An exposed protein surface that mixes oily side chains with charged ones poses an awkward chemical problem: a binder has to cover the first kind without stripping water from the second and leaving them unpaired. The site here, on an Sm domain-containing protein from Tylenchomorpha, was such a surface, spread over helices, strands and loops. The binder was a 65-residue miniprotein. All structures and binding effects described here were predicted by computation, and none was measured.

Target sequence: MSITLGLFLQESLGSVVVIELKDETAIEGKIVFAEPKSLNIELSDIVVYRRGIKKIRPVFLQTLFIKGRYIRFIHFEDYQSVLNLLKKSLRKK

Starting binder sequence: MTELEEKILKKNIEVAKLFAKTRGKEFTEDDKEFVRRVAKKAFKSPFGKFLLEKNYLWFIIYLLN

Computed backbone of the complex, before any changes:
Amino acid sequence: MSITLGLFLQESLGSVVVIELKDETAIEGKIVFAEPKSLNIELSDIVVYRRGIKKIRPVFLQTLFIKGRYIRFIHFEDYQSVLNLLKKSLRKK
Amino acid sequence: MTELEEKILKKNIEVAKLFAKTRGKEFTEDDKEFVRRVAKKAFKSPFGKFLLEKNYLWFIIYLLN
Repeated sequence: MSITLGLFLQESLGSVVVIELKDETAIEGKIVFAEPKSLNIELSDIVVYRRGIKKIRPVFLQTLFIKGRYIRFIHFEDYQSVLNLLKKSLRKK
Repeated sequence: MTELEEKILKKNIEVAKLFAKTRGKEFTEDDKEFVRRVAKKAFKSPFGKFLLEKNYLWFIIYLLN
């Protein structure tokens, strides 16, 4: 079957992402765990950015668990790696 | 949209097409407009502007729940 978004995220463990939540909080971190169906994600080496980014006051955390239903966007740092993973997935079909 | 924003949008459309293909789905003009609308929202978000100022090339995944 086709790779799902959750499975893609599991193949992207170790990638640095910026996750934007529906409440306009942004969380930068490295993906260490992702659940395929729920898209619940655990990050390490966390920087939390809140609304009012003109004066950036980041909150640093070692780990954070994020429920997938709260996620609006996931921004990946490395576009080419994402593209390569999708192309690889298509070839396995 | 700026030149940088257009460049990032084109990359997002390319990835969205590939993702649709992995799901066995056609990528329609409506899907393209959806990606464009999502990207515009991301560019205007508080953190989208910050990321654009860093000249950071990135890919946006929209999550539907």

In the starting model, the binder's first helix lay against the target's helical residues T4, Y79, V82, L83, L86, K87 and L90. Its second helix touched the target's F73, and its third placed F47 among the target's T25, A26, Y49, R50 and I53. A binder strand, F59 to Y62, met the target's L5, F8, F73, F76 and V82. Each mutant was built on the working design, meaning the best binder so far, and compared with it. Replacements always refer to binder residues.

With F50->W, the binder likely ranked alongside the working design. In the third helix, F50 had rested on the target's I53. The larger indole met the target's Y49 and I56 instead, while binder I61 lost touch with the target's F76. One set of nonpolar contacts had apparently been traded for another of similar worth, and the replacement was not kept.

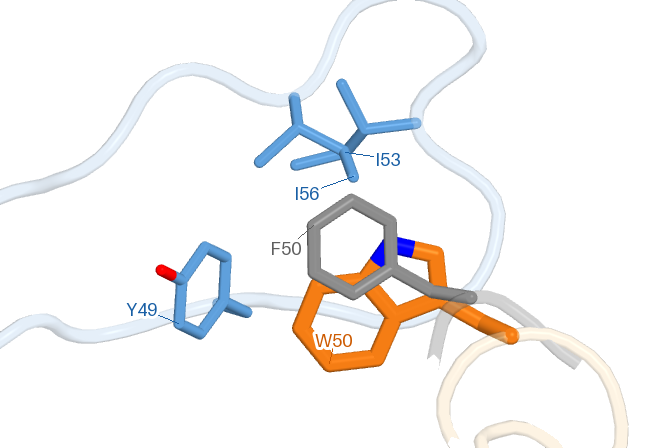
F50->W is shown with target residues Y49, I53 and I56, with the old side chain in gray, the new one in orange and the target's residues in blue. Dashes in these pictures mark polar contacts in a single prediction; only those that persist from model to model count as bonds in the text.

Set against the working design, E14->M + V15->F + I61->Q was predicted to bind worse. In the first helix, E14 had hydrogen-bonded to the target's Y79 and touched L83, and V15 had nestled against Y79 and V82. On the strand, I61 had met the target's L5, F8 and F76. The mutant could not be placed reliably on the target. Losing a hydrogen bond, crowding a valine's space or putting an amide into an oily patch could each have been responsible.

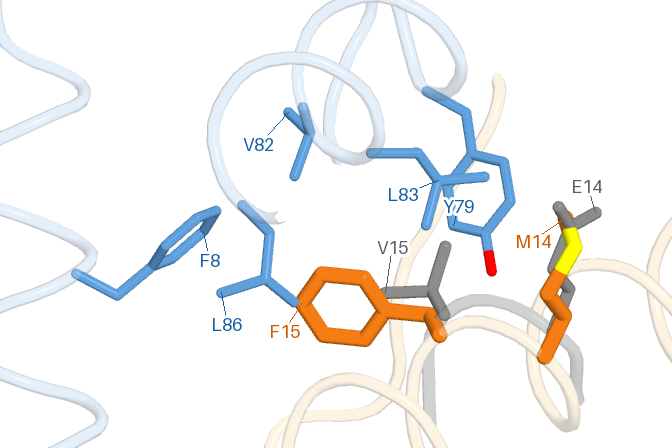
V15->F and E14->M are shown with target residues F8, Y79, V82, L83 and L86.

Given F59->L, predicted binding stayed level. The strand residue F59 had leaned on the target's F76 and V82. The leucine's contacts were uncertain because the model settled on no clear arrangement, but the result suggested that an aromatic ring was dispensable here. The working design stayed as it was.

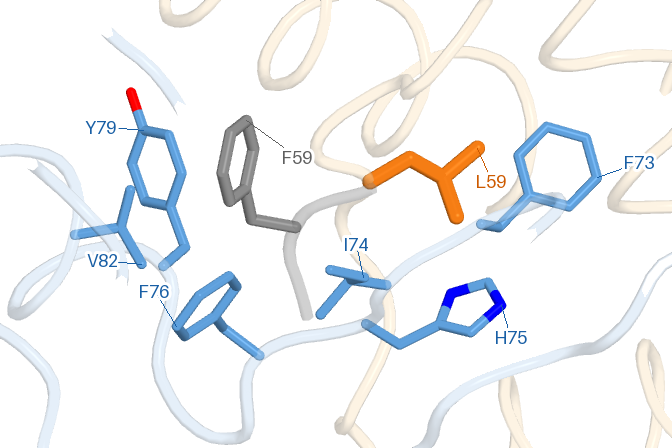
F59->L is shown among target residues F73 to F76, Y79 and V82.

Computed affinity was maintained following T22->L + F50->W + L64->S. Near the end of the first helix, T22 had touched only the target's L90, whereas leucine also reached T4, S89 and K93 and made a backbone hydrogen bond to K93. W50 rested on the target's Y49, and position 64 made no lasting contact as either residue. Binder R23 and P46 picked up the target's T4 and R51, respectively. The added contacts did not explain the flat result, and the set was dropped.

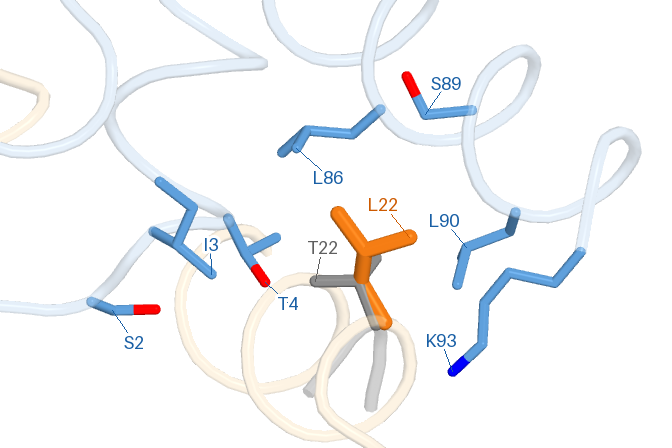
T22->L is shown with target residues including T4, L86, S89, L90 and K93.

As a variant of the working design, Y56->F was expected to be an equally effective binder. The loop residue Y56 had lain against the target's E77, and the replacement removed only its hydroxyl. With no dependable model of the mutant complex, the most that could be inferred was that the hydroxyl mattered little in this background. Tyrosine stayed.

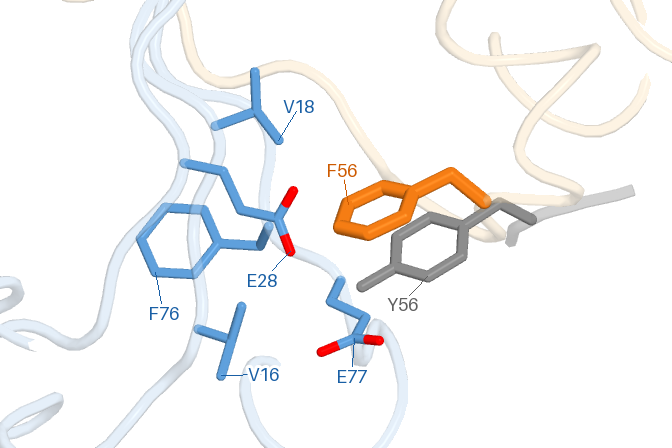
Y56->F is shown with target residues V16, V18, E28, F76 and E77.

The computed verdict on V15->Y + F59->W + I60->V + Y62->R was reduced binding. V15 and F59 had both touched the target's V82, while I60 and Y62 had both lain against its F73. The mutant's position on the target was unresolved. Enlarging both neighbors of V82 may have crowded it, and a shorter side chain at 60 with a positive one at 62 may have suited F73 and the adjacent R72 poorly, but these effects could not be separated.

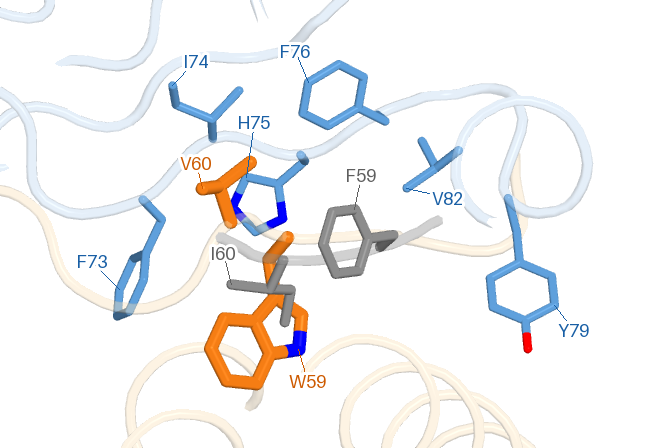
F59->W and I60->V are shown with target residues F73 to F76, Y79 and V82, with the mutant laid onto the earlier design's pose.

With P46->I + Y56->Q + F59->V + L63->F, the binder likely ranked level with the working design. P46, in the loop before the third helix, had only grazed the target's E24 and I53. Y56 had touched the target's E77, F59 its F76 and V82, and L63, just past the strand, its L39. No trustworthy new contacts emerged. A level result from several replacements can hide gains and losses that cancel, so it said little about any one of them, and none was kept.

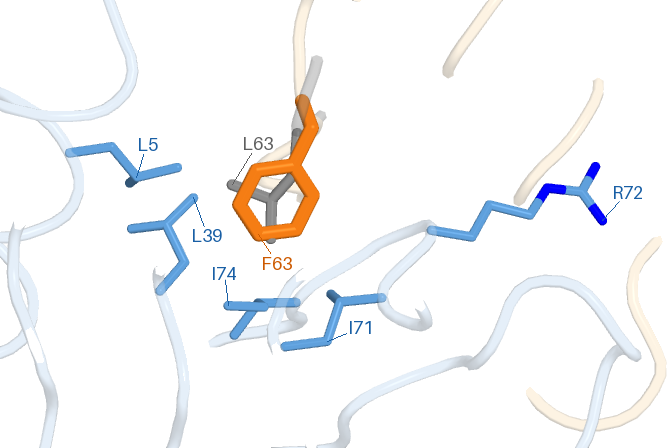
L63->F is shown with target residues L5, L39, I71, R72 and I74.

Compared with the working design, F50->Y + F59->H + I60->K + I61->N came out worse in the prediction. F50 had touched the target's I53, and the three strand residues had together covered its L5, F8, F73, F76 and V82. The new complex was too uncertain to read. Polar groups pay to shed water, and such an oily surface offers them little in return, which was a plausible cause, though no single replacement could be blamed.

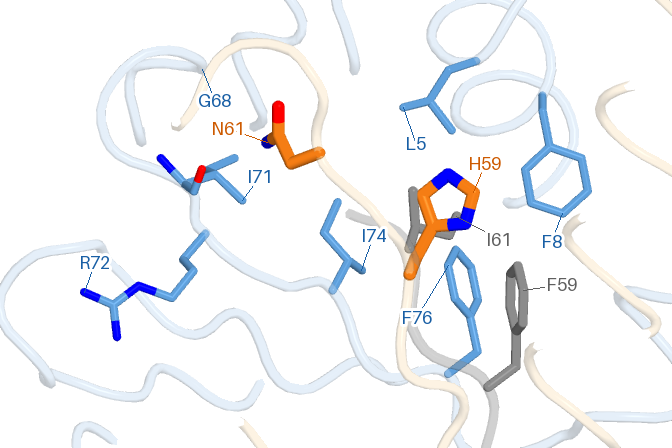
I61->N and F59->H are shown with target residues including L5, F8, I74 and F76, with the mutant laid onto the earlier design's pose.

Given A39->V + F47->W + Y62->D + L64->S, predicted binding rose. W47 kept the phenylalanine's contacts with the target's A26, Y49 and R50, gave up T25 and I53, and added E20, E24, R51 and I56. It also hydrogen-bonded to the backbone of E24, something an indole NH can do and a phenyl ring cannot. S64 formed a backbone-to-backbone hydrogen bond with the target's R72, D62 stayed against F73, and position 39 in the second helix still had no stable target contact. Binder Y56 gained the target's H75 and F76, while W58 shifted from H75 to Y79. The credit belonged to the set, and all four replacements entered the working design.

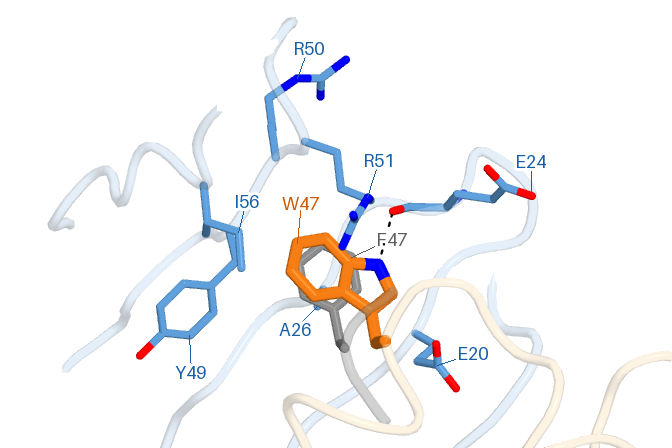
F47->W is shown with target residues E20, E24, A26, Y49, R50, R51 and I56.

Modelled affinity decreased following K11->R + W47->F + S64->L. This undid two of the replacements just adopted and altered K11, which had rested on the target's Y79 from the first helix. The mutant had no well-defined placement. The decline was consistent with a role for W47's broad contact and hydrogen bond, or for S64 beside the target's R72, but the arginine could also have caused it.

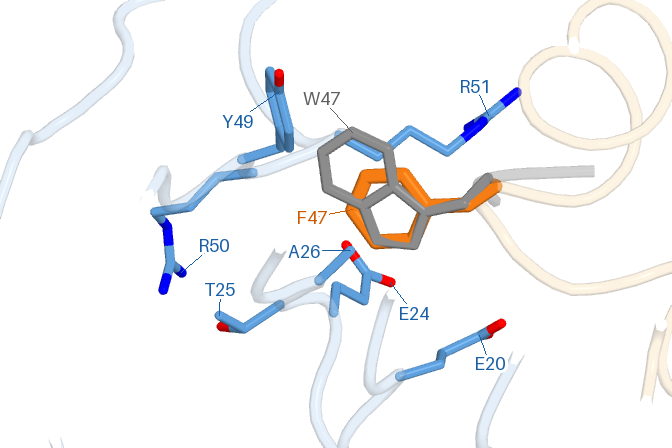
W47->F is shown with target residues E20, E24, T25, A26, Y49, R50 and R51.

As a variant of the working design, T22->L + R23->E + D62->E was predicted to be a far stronger binder. T22 had by now been touching the target's L86 and L90; L22 spanned T4, S89, L90 and K93, with a backbone hydrogen bond to K93. E23 kept the arginine's contact with the target's T4 but hydrogen-bonded to S2 instead of T4. E62, like the aspartate, lay against F73. Binder K11, V15 and F19 made new contacts with the target's Y79, L86 and L5, respectively, while W47, F50 and L63 lost some packing. L22 had made the same contacts in an earlier mutant that ranked level, so those alone were not a sufficient explanation. All three replacements were carried forward.

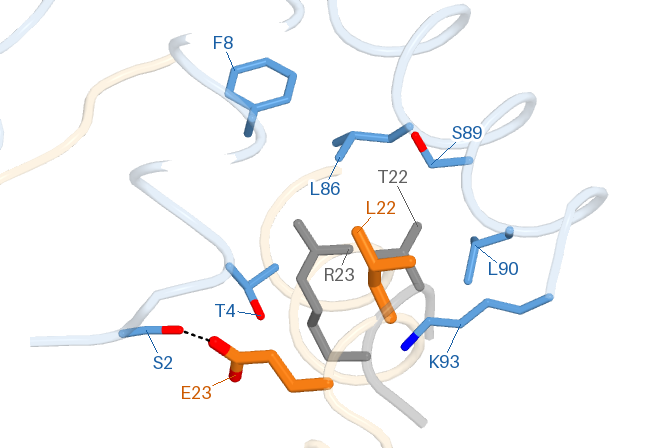
T22->L and R23->E are shown with target residues S2, T4, F8, L86, S89, L90 and K93.

The computed verdict on E62->D was reduced binding. Both acids touched the target's F73, and the mutant even gained contacts, between binder I61 and the target's I74 and between the backbones of binder S64 and the target's R72. The contacts therefore did not account for the loss. Glutamate's extra methylene may have let its charge reach the target's R72 more comfortably. This single reversal did isolate E62 as a contributor to the previous gain, and it stayed.

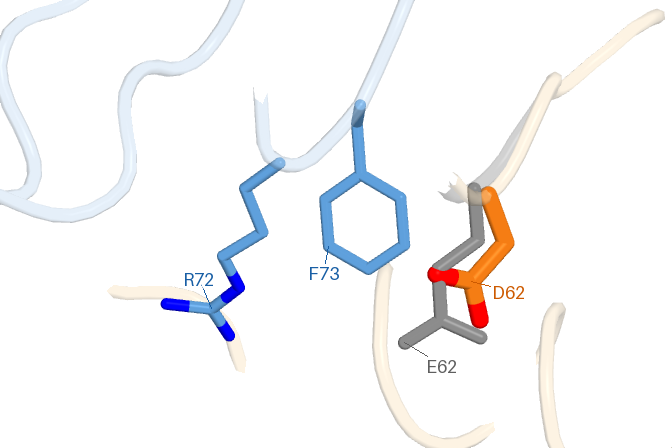
E62->D is shown with target residues R72 and F73.

With A42->P, the binder likely ranked far below the working design. A42, in the second helix, had just brushed the target's F73 and H75, and proline packed against H75. The cause probably lay within the binder: proline lacks the backbone NH that helical hydrogen bonding needs, and could have distorted the approach to the loop carrying S45 and P46.

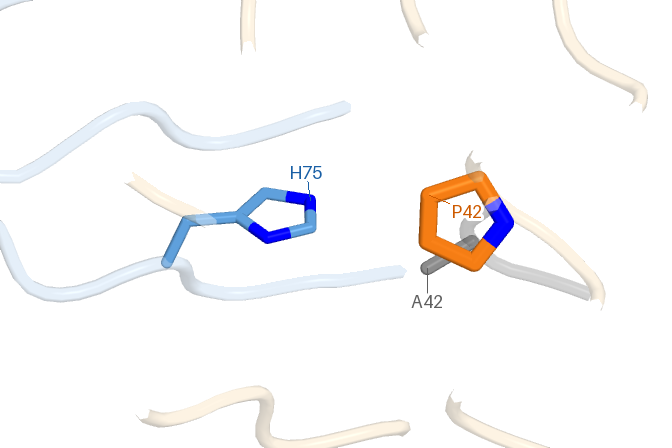
A42->P is shown with target residue H75.

Against the working design, K21->Y was also predicted to fare worse. Both side chains lay on the target's L90 from the first helix, but binder E14 lost its contact with the target's L83. The rigid ring found no new partner and may have shifted the helix a little, although the contacts offered only thin evidence for this. Lysine was retained.

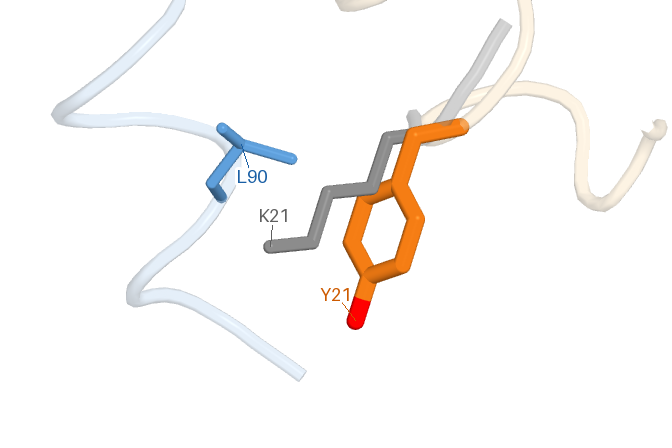
K21->Y is shown with target residue L90.

Given F59->V, predicted binding rose. Valine preserved the backbone-to-backbone hydrogen bond with the target's F76 and the packing on F76 and V82, and exchanged F8 for Y79. Binder L63 gained the target's L5 and I74, while V15 lost L86. Valine's branching close to the backbone favors a strand and may have helped this one settle against the target. That reading fitted the level result for leucine, which is nonpolar but branches farther out. Valine's earlier level showing had come with other replacements in a different background. Here it acted alone, and it joined the working design.

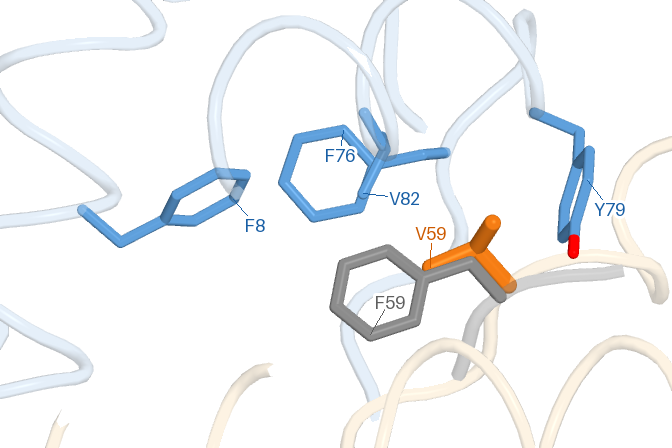
F59->V is shown with target residues F8, F76, Y79 and V82.

Modelled affinity decreased sharply following I60->T. Isoleucine had covered the target's F73 and H75; threonine kept H75 and hydrogen-bonded to it, but let go of F73. Farther away, binder W47 moved toward the target's V18 and H75, losing E20 and its hydrogen bond to E24. Binder P46 lost the target's R51, and V15 regained L86. The new hydrogen bond apparently could not repay the lost nonpolar cover and the rearrangement. Valine and lysine at 60 had also appeared in mutants predicted to be weaker, though never alone.

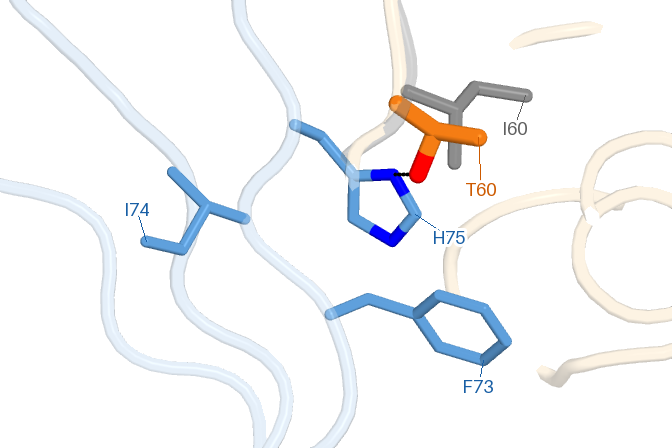
I60->T is shown with target residues F73, I74 and H75.

The best design overall carried T22->L + R23->E + A39->V + F47->W + F59->V + Y62->E + L64->S. It was predicted to bind far better than the starting design, and its interface was modelled with confidence.

Final binder sequence: MTELEEKILKKNIEVAKLFAKLEGKEFTEDDKEFVRRVVKKAFKSPWGKFLLEKNYLWVIIELSN

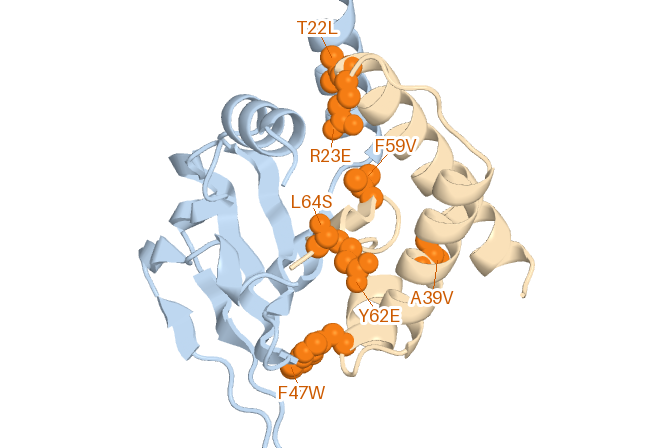
The whole final complex is shown with the target in pale blue, the binder in pale orange and the side chains that differ from the start as orange spheres.

Taken together, the predictions favored a binder strand that paired through the backbones of V59, I61 and L63 with the target's F76, I74 and R72. Its side chains did best as a compact valine at 59, isoleucine at 60 over the target's F73 and H75, and isoleucine at 61 against L5 and F76. At 62, glutamate was preferred to aspartate, and in the final model it formed a salt bridge with the target's R72.

On either side, the favored design covered the target's helices with nonpolar V15, L18, F19 and L22, edged by K21 on the target's L90 and E23 hydrogen-bonded to S2, and set W47 among the target's E20, A26, Y49, R50 and R51. Binder S45 and Y56 supplied hydrogen bonds to the target's E20 and E28. Support for L22, E23 and W47 came only from combined replacements, and position 50 tolerated either phenylalanine or tryptophan. The predictions argued against threonine at 60, proline at 42 and tyrosine at 21 and, less directly, against aromatic bulk at 15 and polar side chains at 59 to 61.